The target is a Leptospira ribbon-helix-helix domain protein, the antitoxin component of a toxin-antitoxin system.

Target sequence: MNSNLKEIDAVTEQLKSVQLALDYFKEKQLKRESVSEAAVEFVEKASLVLDRAERSEITLSEDQRRKIKNNLLKIRASLVKNQE

Starting nanobody, numbered sequentially along its chain: EVQLVESGGGVVQPGGSLRLSCAASGFTFSFASMYWYRQAAGIERELIASILAGVLINYVDSVKGRFTISRDNSENTMYLQMNSLRAEDTGLYYCAKGSLRRIAGSGRYKLVPDVWGQGTLVTVSS

The two are predicted to dock like this:
């Protein structure tokens, strides 16, 4: 029981961190400010969560993994477009 | 476990070229933020080049136009191609992987080098 609560807390904190980084990116985008820092932060947080799920250190549903990866790829593409 | 191993250092004449390698393991390489630093004798380690989020490349002015970051995602390896080498490029070259560190009092994050390789020595001598 306590191990399940610790696992739930760890996953919840990591997903919240990814969501906050996504929200920050969207805020910069809506304000038409530079998004580079926000995009890099999101990619770092999202990739960490995906790496931990790949190593079975946390459990994510297939839908959660797909949504996080799709957002990661889309947001990373914004960095490439800013370079051109 | 994140691990980084540099190689490719050596002795070259001024105007010569070298390619350094940084072999990486323990993370998804294609998404990672990574850096090249160097350290000359008597000087603190200095950032010379970065690739952020696997795609955003930057160089410091002293190496711009002479050094090029590249990577091979299938081999989990980052490279530094160094052309037109000068005596002042002599030093120990390190690769590093970035991690987020929370900025005190802001709730935001800063990407900083976290894991370092052991370094590879580059000597540019006449």
């Amino acid at each position: 029981m306590n191990s399940n609560l610790k696992e739930i807390d760890a996953v919840t904190e990591q997903l919240k961190s990814v969501q906050l980084a996504l929200d920050y990116f969207k805020e910069k985008q809506l304000k038409r400010e530079s998004v580079s820092e926000a995009a890099v932060e999101f990619v770092e947080k999202a990739s960490l969560v995906l790496d931990r799920a790949e190593r079975s250190e946390i459990t994510l549903s297939e839908d959660q993994r797909r949504k996080i990866k799709n957002n990661l790829l889309k947001i990373r593409a914004s960095l490439v477009k800013n370079q051109e | 476990e994140v691990q980084l191993v540099e190689s490719g250092g050596g002795v070259v004449q001024p105007g010569g070229s070298l390619r350094l390698s940084c072999a990486a393991s323990g993370f998804t390489f294609s998404f990672a933020s990574m850096y090249w630093y160097r350290q000359a004798a008597g000087i603190e380690r200095e950032l010379i080049a970065s690739i952020l989020a696997g795609v955003l490349i930057n160089y410091v002015d002293s190496v711009k136009g002479r050094f090029t970051i590249s990577r091979d995602n299938s081999e989990n390896t980052m490279y530094l191609q160094m052309n037109s080498l000068r005596a002042e490029d002599t030093g120990l070259y390190y690769c590093a992987k970035g991690s987020l560190r929370r900025i005190a009092g802001s709730g935001r994050y800063k990407l900083v080098p976290d894991v370092w390789g052991q370094g590879t020595l580059v000597t540019v001598s006449s």

Structures and binding changes alike are computed predictions, not laboratory measurements.

## Position 55

What does changing the binder's valine 55 to leucine in CDR2 do?

The mutant scores below the starting design, which remains the running best. Val55 rests against the target's helical Arg76, Leu79 and Val80, while leucine loses Leu79. The longer side chain seems to fit less well.

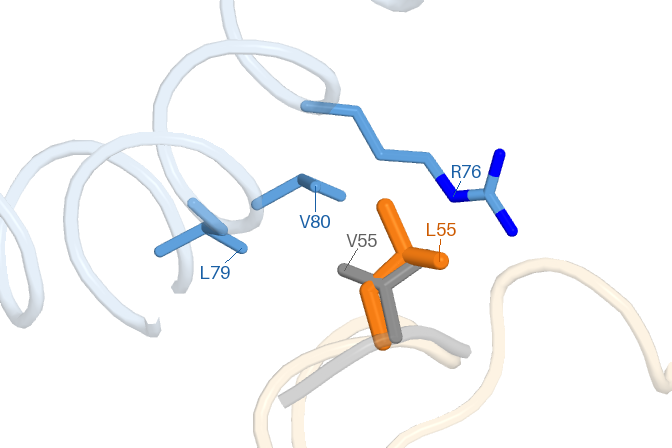
Valine 55 to leucine beside target Arg76, Leu79 and Val80, with the old side chain gray, the new orange and the target blue. Throughout, dashed lines are the polar contacts of just the one model drawn; only those that persist from model to model count as bonds in the text.

## Positions 31 and 53

What about phenylalanine 31 to arginine in CDR1, with alanine 53 to glycine in CDR2?

This pair scores far below the running best. Arg31 forms a salt bridge with target Asp51 but gives up the ring's packing against Leu72, Leu73 and Arg76. Gly53 trades contact with target Val43 for a backbone hydrogen bond to Arg76. The polar gains probably cannot repay the lost nonpolar packing.

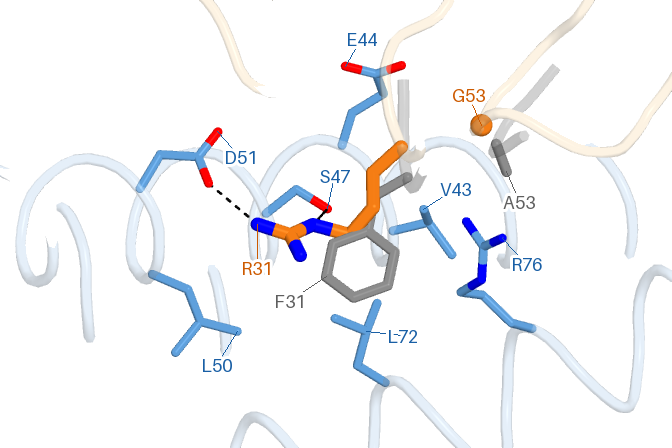
Phenylalanine 31 to arginine and alanine 53 to glycine, near target Val43, Asp51, Leu72 and Arg76.

## Positions 30 and 31

How do serine 30 to tyrosine and phenylalanine 31 to tyrosine fare in CDR1?

They score about level with the running best and are not kept. Tyr30 adds packing and a hydrogen bond with target Arg76, while Tyr31 exchanges target Leu73 for Val43. Retaining a ring at 31 appears to preserve the fit.

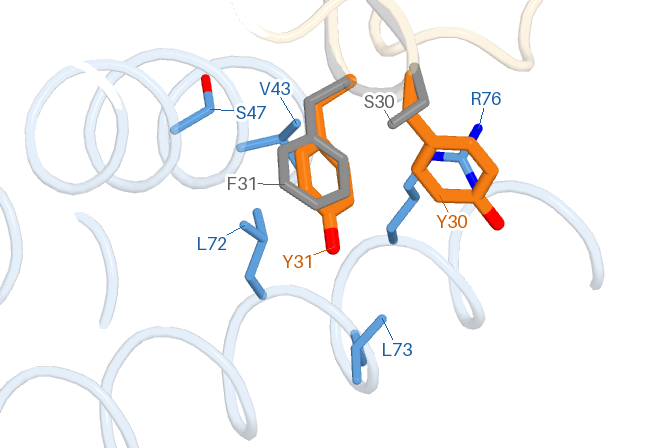
Serine 30 to tyrosine and phenylalanine 31 to tyrosine, near target Val43, Leu72 and Arg76.

## Position 104

What comes of alanine 104 to proline in CDR3?

The mutant scores about the same as the running best, which stays. Neither residue contacts the target consistently, and the loop seems to tolerate proline's rigidity.

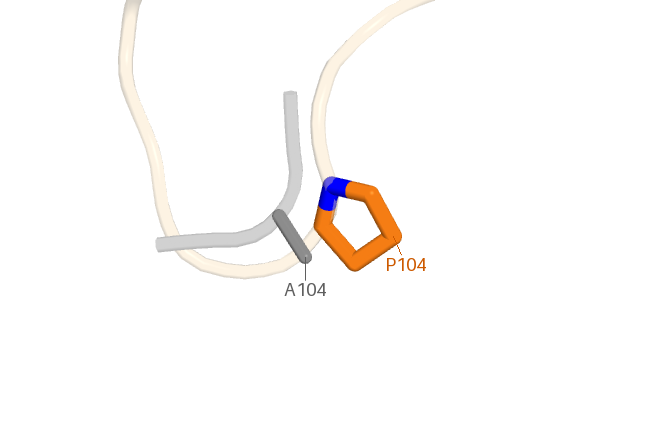
Alanine 104 to proline, with no target residue close enough to draw.

## Position 100

How does leucine 100 to tyrosine in CDR3 compare?

It scores far below the running best. Leu100 lies against target Glu41, Glu44 and Lys45. Tyrosine loses Lys45, and binder Arg108 loses target Tyr24 and its salt bridge to Glu41, suggesting that the bulkier ring displaces the loop.

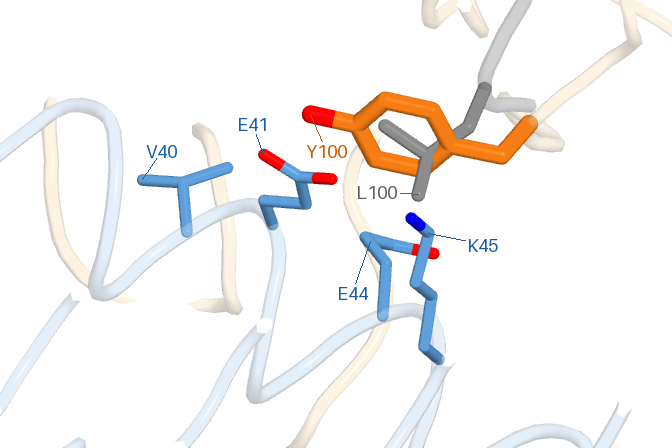
Leucine 100 to tyrosine beside target Glu41, Glu44 and Lys45.

## Positions 28, 56 and 109

What happens with threonine 28 to arginine, leucine 56 to phenylalanine and tyrosine 109 to arginine, one in each CDR?

The mutant scores far below the running best and cannot be placed reliably on the target. Previously, Thr28 hydrogen-bonds to target Asp51, Leu56 touches target Gln83, and Tyr109 meets target Glu41 and Lys45. No single replacement can be blamed.

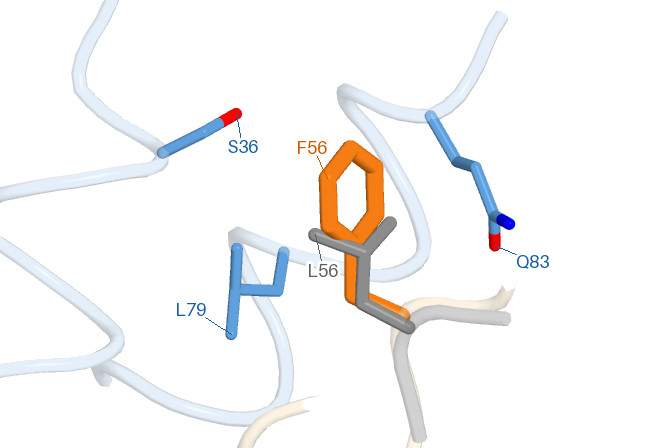
Leucine 56 to phenylalanine near target Ser36, Leu79 and Gln83.

## Positions 26, 52 and 104

Where do glycine 26 to isoleucine, leucine 52 to arginine and alanine 104 to proline lead?

Together they score above the running best, and all are carried forward. In CDR2, binder Arg52 swaps leucine's packing on target Val40 for a salt bridge with Glu37. In CDR1, Ile26 only grazes the target, but its neighbours Phe27 and Thr28 gain packing there. Pro104, neutral alone, still makes no lasting contact. Either charge pairing or a resettled CDR1 could explain the gain.

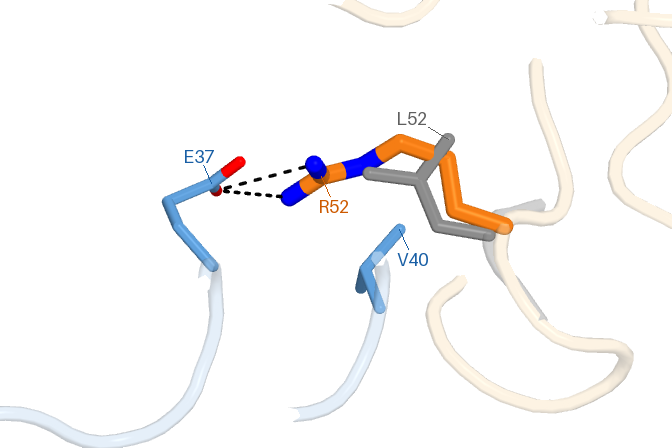
Leucine 52 to arginine beside target Glu37 and Val40.

## Positions 56 and 100

What is the effect of leucine 56 to asparagine with leucine 100 to phenylalanine?

This mutant scores far below the running best. Leu56 had covered target Leu79 and Gln83, and Leu100 target Glu41, Glu44 and Lys45, but the new arrangement is too uncertain to read. A ring at 100 may again be unwelcome, though Asn56 could also be responsible.

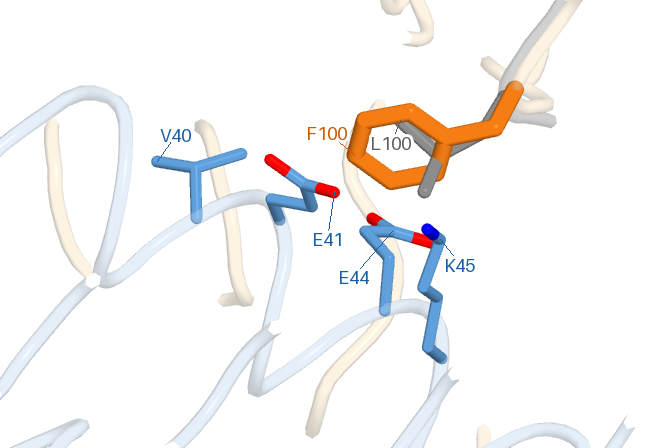
Leucine 100 to phenylalanine near target Glu41, Glu44 and Lys45.

## Position 98

What does glycine 98 to asparagine do in CDR3?

It scores above the running best and takes its place. Glycine hardly reaches target Glu44, whereas asparagine, whose amide suits a carboxylate partner, hydrogen-bonds to it. Binder Phe27, Ser33 and Arg52 gain packing, although Thr28 loses its hydrogen bonds to target Asp51. The new bond or a less flexible loop may help.

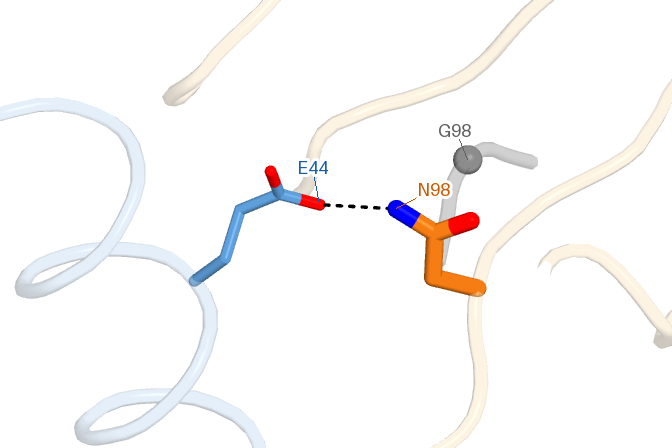
Glycine 98 to asparagine beside target Glu44.

## Positions 109 and 111

How about tyrosine 109 to arginine with leucine 111 to threonine, both in CDR3?

The pair scores above the running best and is kept. By now Tyr109 sits against target Glu13, Gln14 and Ser17, where arginine adds a salt bridge to Glu13 despite approaching the target's like-charged Arg52. Thr111 hydrogen-bonds to target Glu44, which gains a salt bridge with binder Arg52 and loses its bond to binder Asn98. Both replacements plausibly suit this acidic surface, but their contributions cannot be separated.

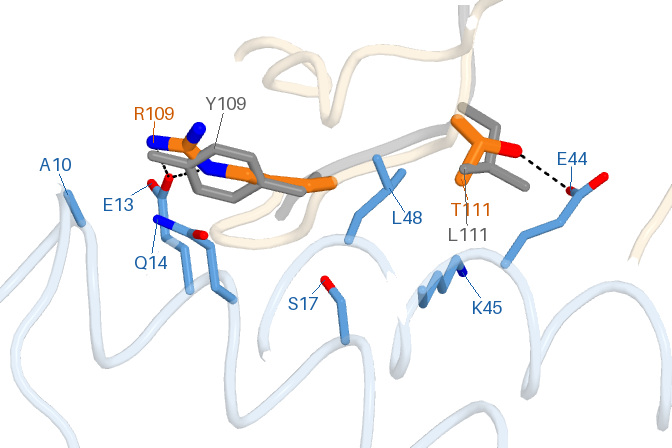
Tyrosine 109 to arginine and leucine 111 to threonine, near target Glu13, Gln14, Ser17 and Glu44.

## Positions 102 and 108

What follows from arginine 102 to asparagine and arginine 108 to tyrosine in CDR3?

The result scores below the running best. Asn102 loses the salt bridge to target Glu13, and Tyr108 leaves target Leu20, merely brushing Glu41. Binder Arg109 also loses its bridge to Glu13, so weaker charge pairing is a likely cause.

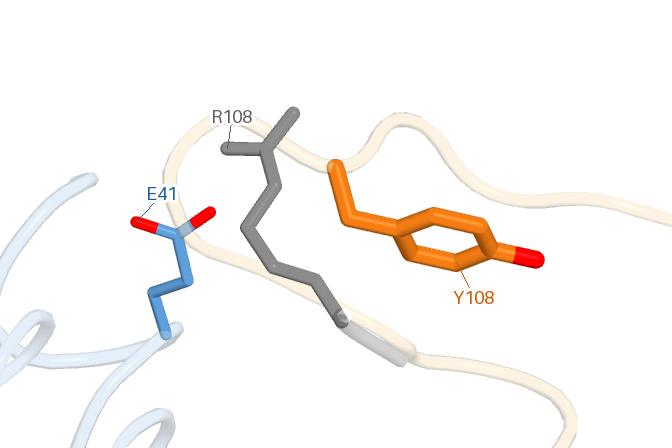
Arginine 108 to tyrosine near target Glu41, with the old binder overlaid on the new pose.

## Position 98 again

How does asparagine 98 to phenylalanine fare?

It scores below the running best. Both residues only skim target Leu48, but binder Arg101 takes over from binder Arg52 in bridging to target Glu44, and binder Leu100 comes off Leu48. The ring may disturb its neighbours while adding little packing itself.

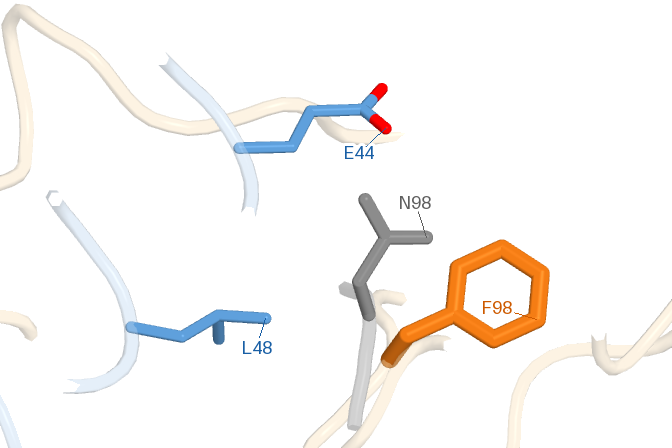
Asparagine 98 to phenylalanine near target Glu44 and Leu48.

## Positions 52 and 99

What if the binder's arginine 52 to glutamine is combined with serine 99 to tyrosine in CDR3?

The mutant scores far below the running best. Unlike serine, Tyr99 packs extensively, meeting target Leu48, Arg52 and Glu57, and hydrogen-bonds to Arg55 and Glu57. However, binder Gln52 lacks the salt bridge to target Glu44, and binder Arg109 loses target Gln14 and Ser17. The added contacts apparently do not compensate.

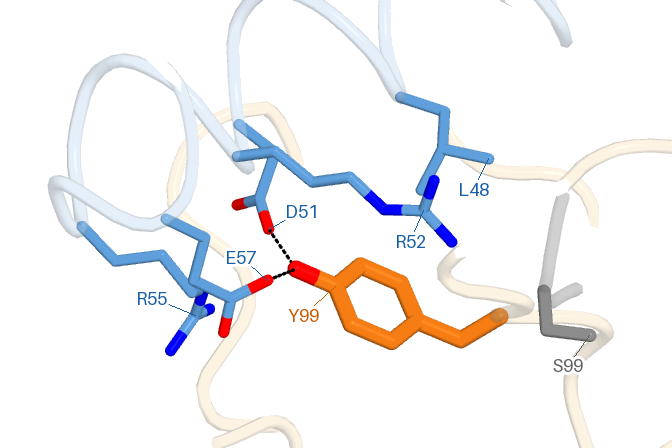
Serine 99 to tyrosine among target Leu48, Arg52, Arg55 and Glu57.

## Positions 30, 55 and 108

What do serine 30 to aspartate, valine 55 to threonine and arginine 108 to isoleucine do together?

They score below the running best. Asp30 gains a salt bridge to target Arg76, while Thr55 trades packing on that arginine for a hydrogen bond to target Gln83. Ile108 loses target Leu20, and binder Arg102 and Arg109 both lose their bridges to target Glu13, which may outweigh the gains.

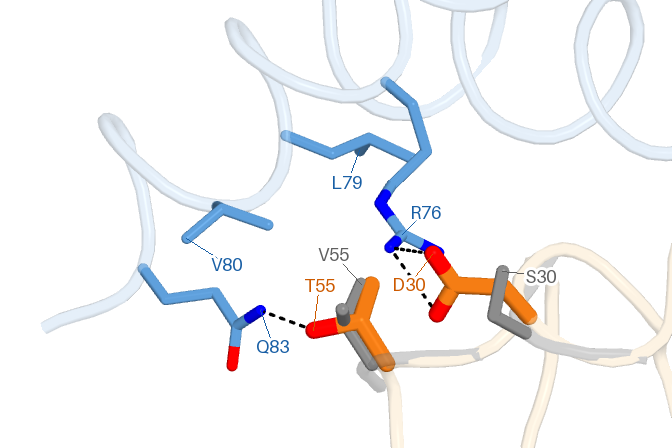
Serine 30 to aspartate and valine 55 to threonine, near target Arg76, Leu79 and Gln83.

## Position 98 revisited

What happens on changing asparagine 98 to glycine, the original residue?

This mutant scores far below the running best. Asn98 now touches target Glu44 and Leu48 only lightly, so its own contacts do not explain the drop. Binder Val2, Arg102 and Arg108 lose packing, suggesting that asparagine supports a loop shape that flexible glycine does not.

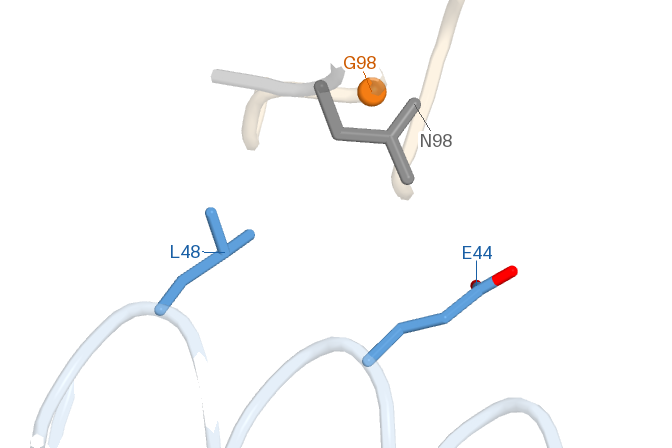
Asparagine 98 to glycine near target Glu44 and Leu48.

## Positions 52, 55 and 107

How does the binder respond to arginine 52 to asparagine, valine 55 to glutamine and, in CDR3, glycine 107 to lysine?

It scores far below the running best, with no dependable placement. The replacements remove a charge paired with target Glu44, make the residue facing target Leu79 polar, and add bulk near target Glu13 and Lys16. Any of these could matter.

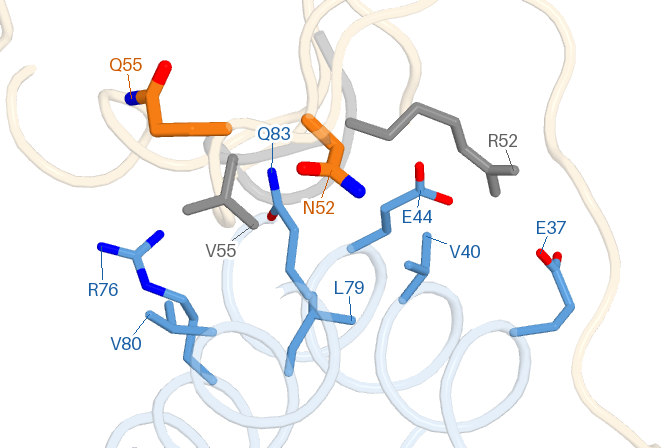
Arginine 52 to asparagine and valine 55 to glutamine, overlaid on the earlier pose near target Val40, Glu44, Arg76 and Leu79.

## Position 33

What about serine 33 to tyrosine in CDR1?

It scores far below the running best. Ser33 nestles against target Glu44 and hydrogen-bonds to it. The mutant's contacts cannot be trusted, but tyrosine is probably too large for that space.

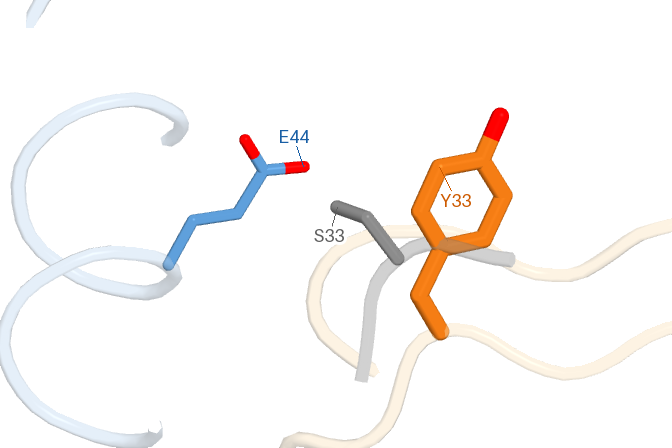
Serine 33 to tyrosine beside target Glu44.

## The overall best

The best design combines glycine 26 to isoleucine, leucine 52 to arginine, glycine 98 to asparagine, alanine 104 to proline, tyrosine 109 to arginine and leucine 111 to threonine. It scores far above the start, with a confidently predicted interface.

Its sequence: EVQLVESGGGVVQPGGSLRLSCAASIFTFSFASMYWYRQAAGIERELIASIRAGVLINYVDSVKGRFTISRDNSENTMYLQMNSLRAEDTGLYYCAKNSLRRIPGSGRRKTVPDVWGQGTLVTVSS

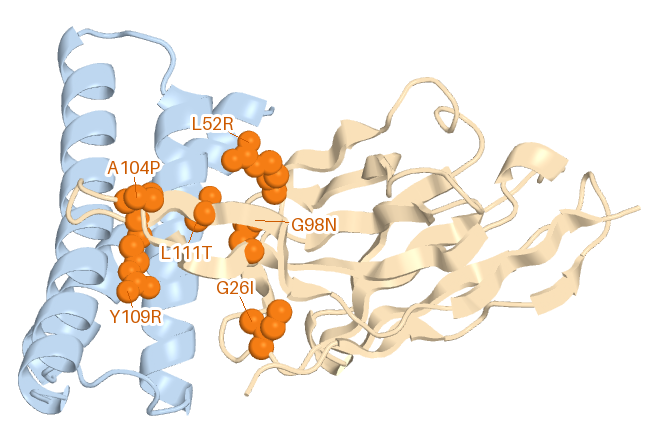
The final complex, with the target pale blue, the binder pale orange and the changed side chains as orange spheres.

## What this target wants

The predictions favor nonpolar packing on the helical patch around target Val43, Leu72, Leu73, Arg76 and Leu79, supplied by an aromatic ring at binder position 31 and compact Ala53 and Val55. They also favor positive charges and hydrogen-bond donors facing the glutamates: binder Ser33, Arg52 and Thr111 around target Glu44, and binder Arg102 and Arg109 at target Glu13. Much of this evidence comes from combined replacements.

Single replacements support the binder's Ser33, Val55, Asn98 and Leu100. The predictions disfavor rings at 33, 98 and 100, leucine at 55, glycine at 98, and combinations that remove the binder's arginines at 52, 102 or 108, even when new contacts form elsewhere.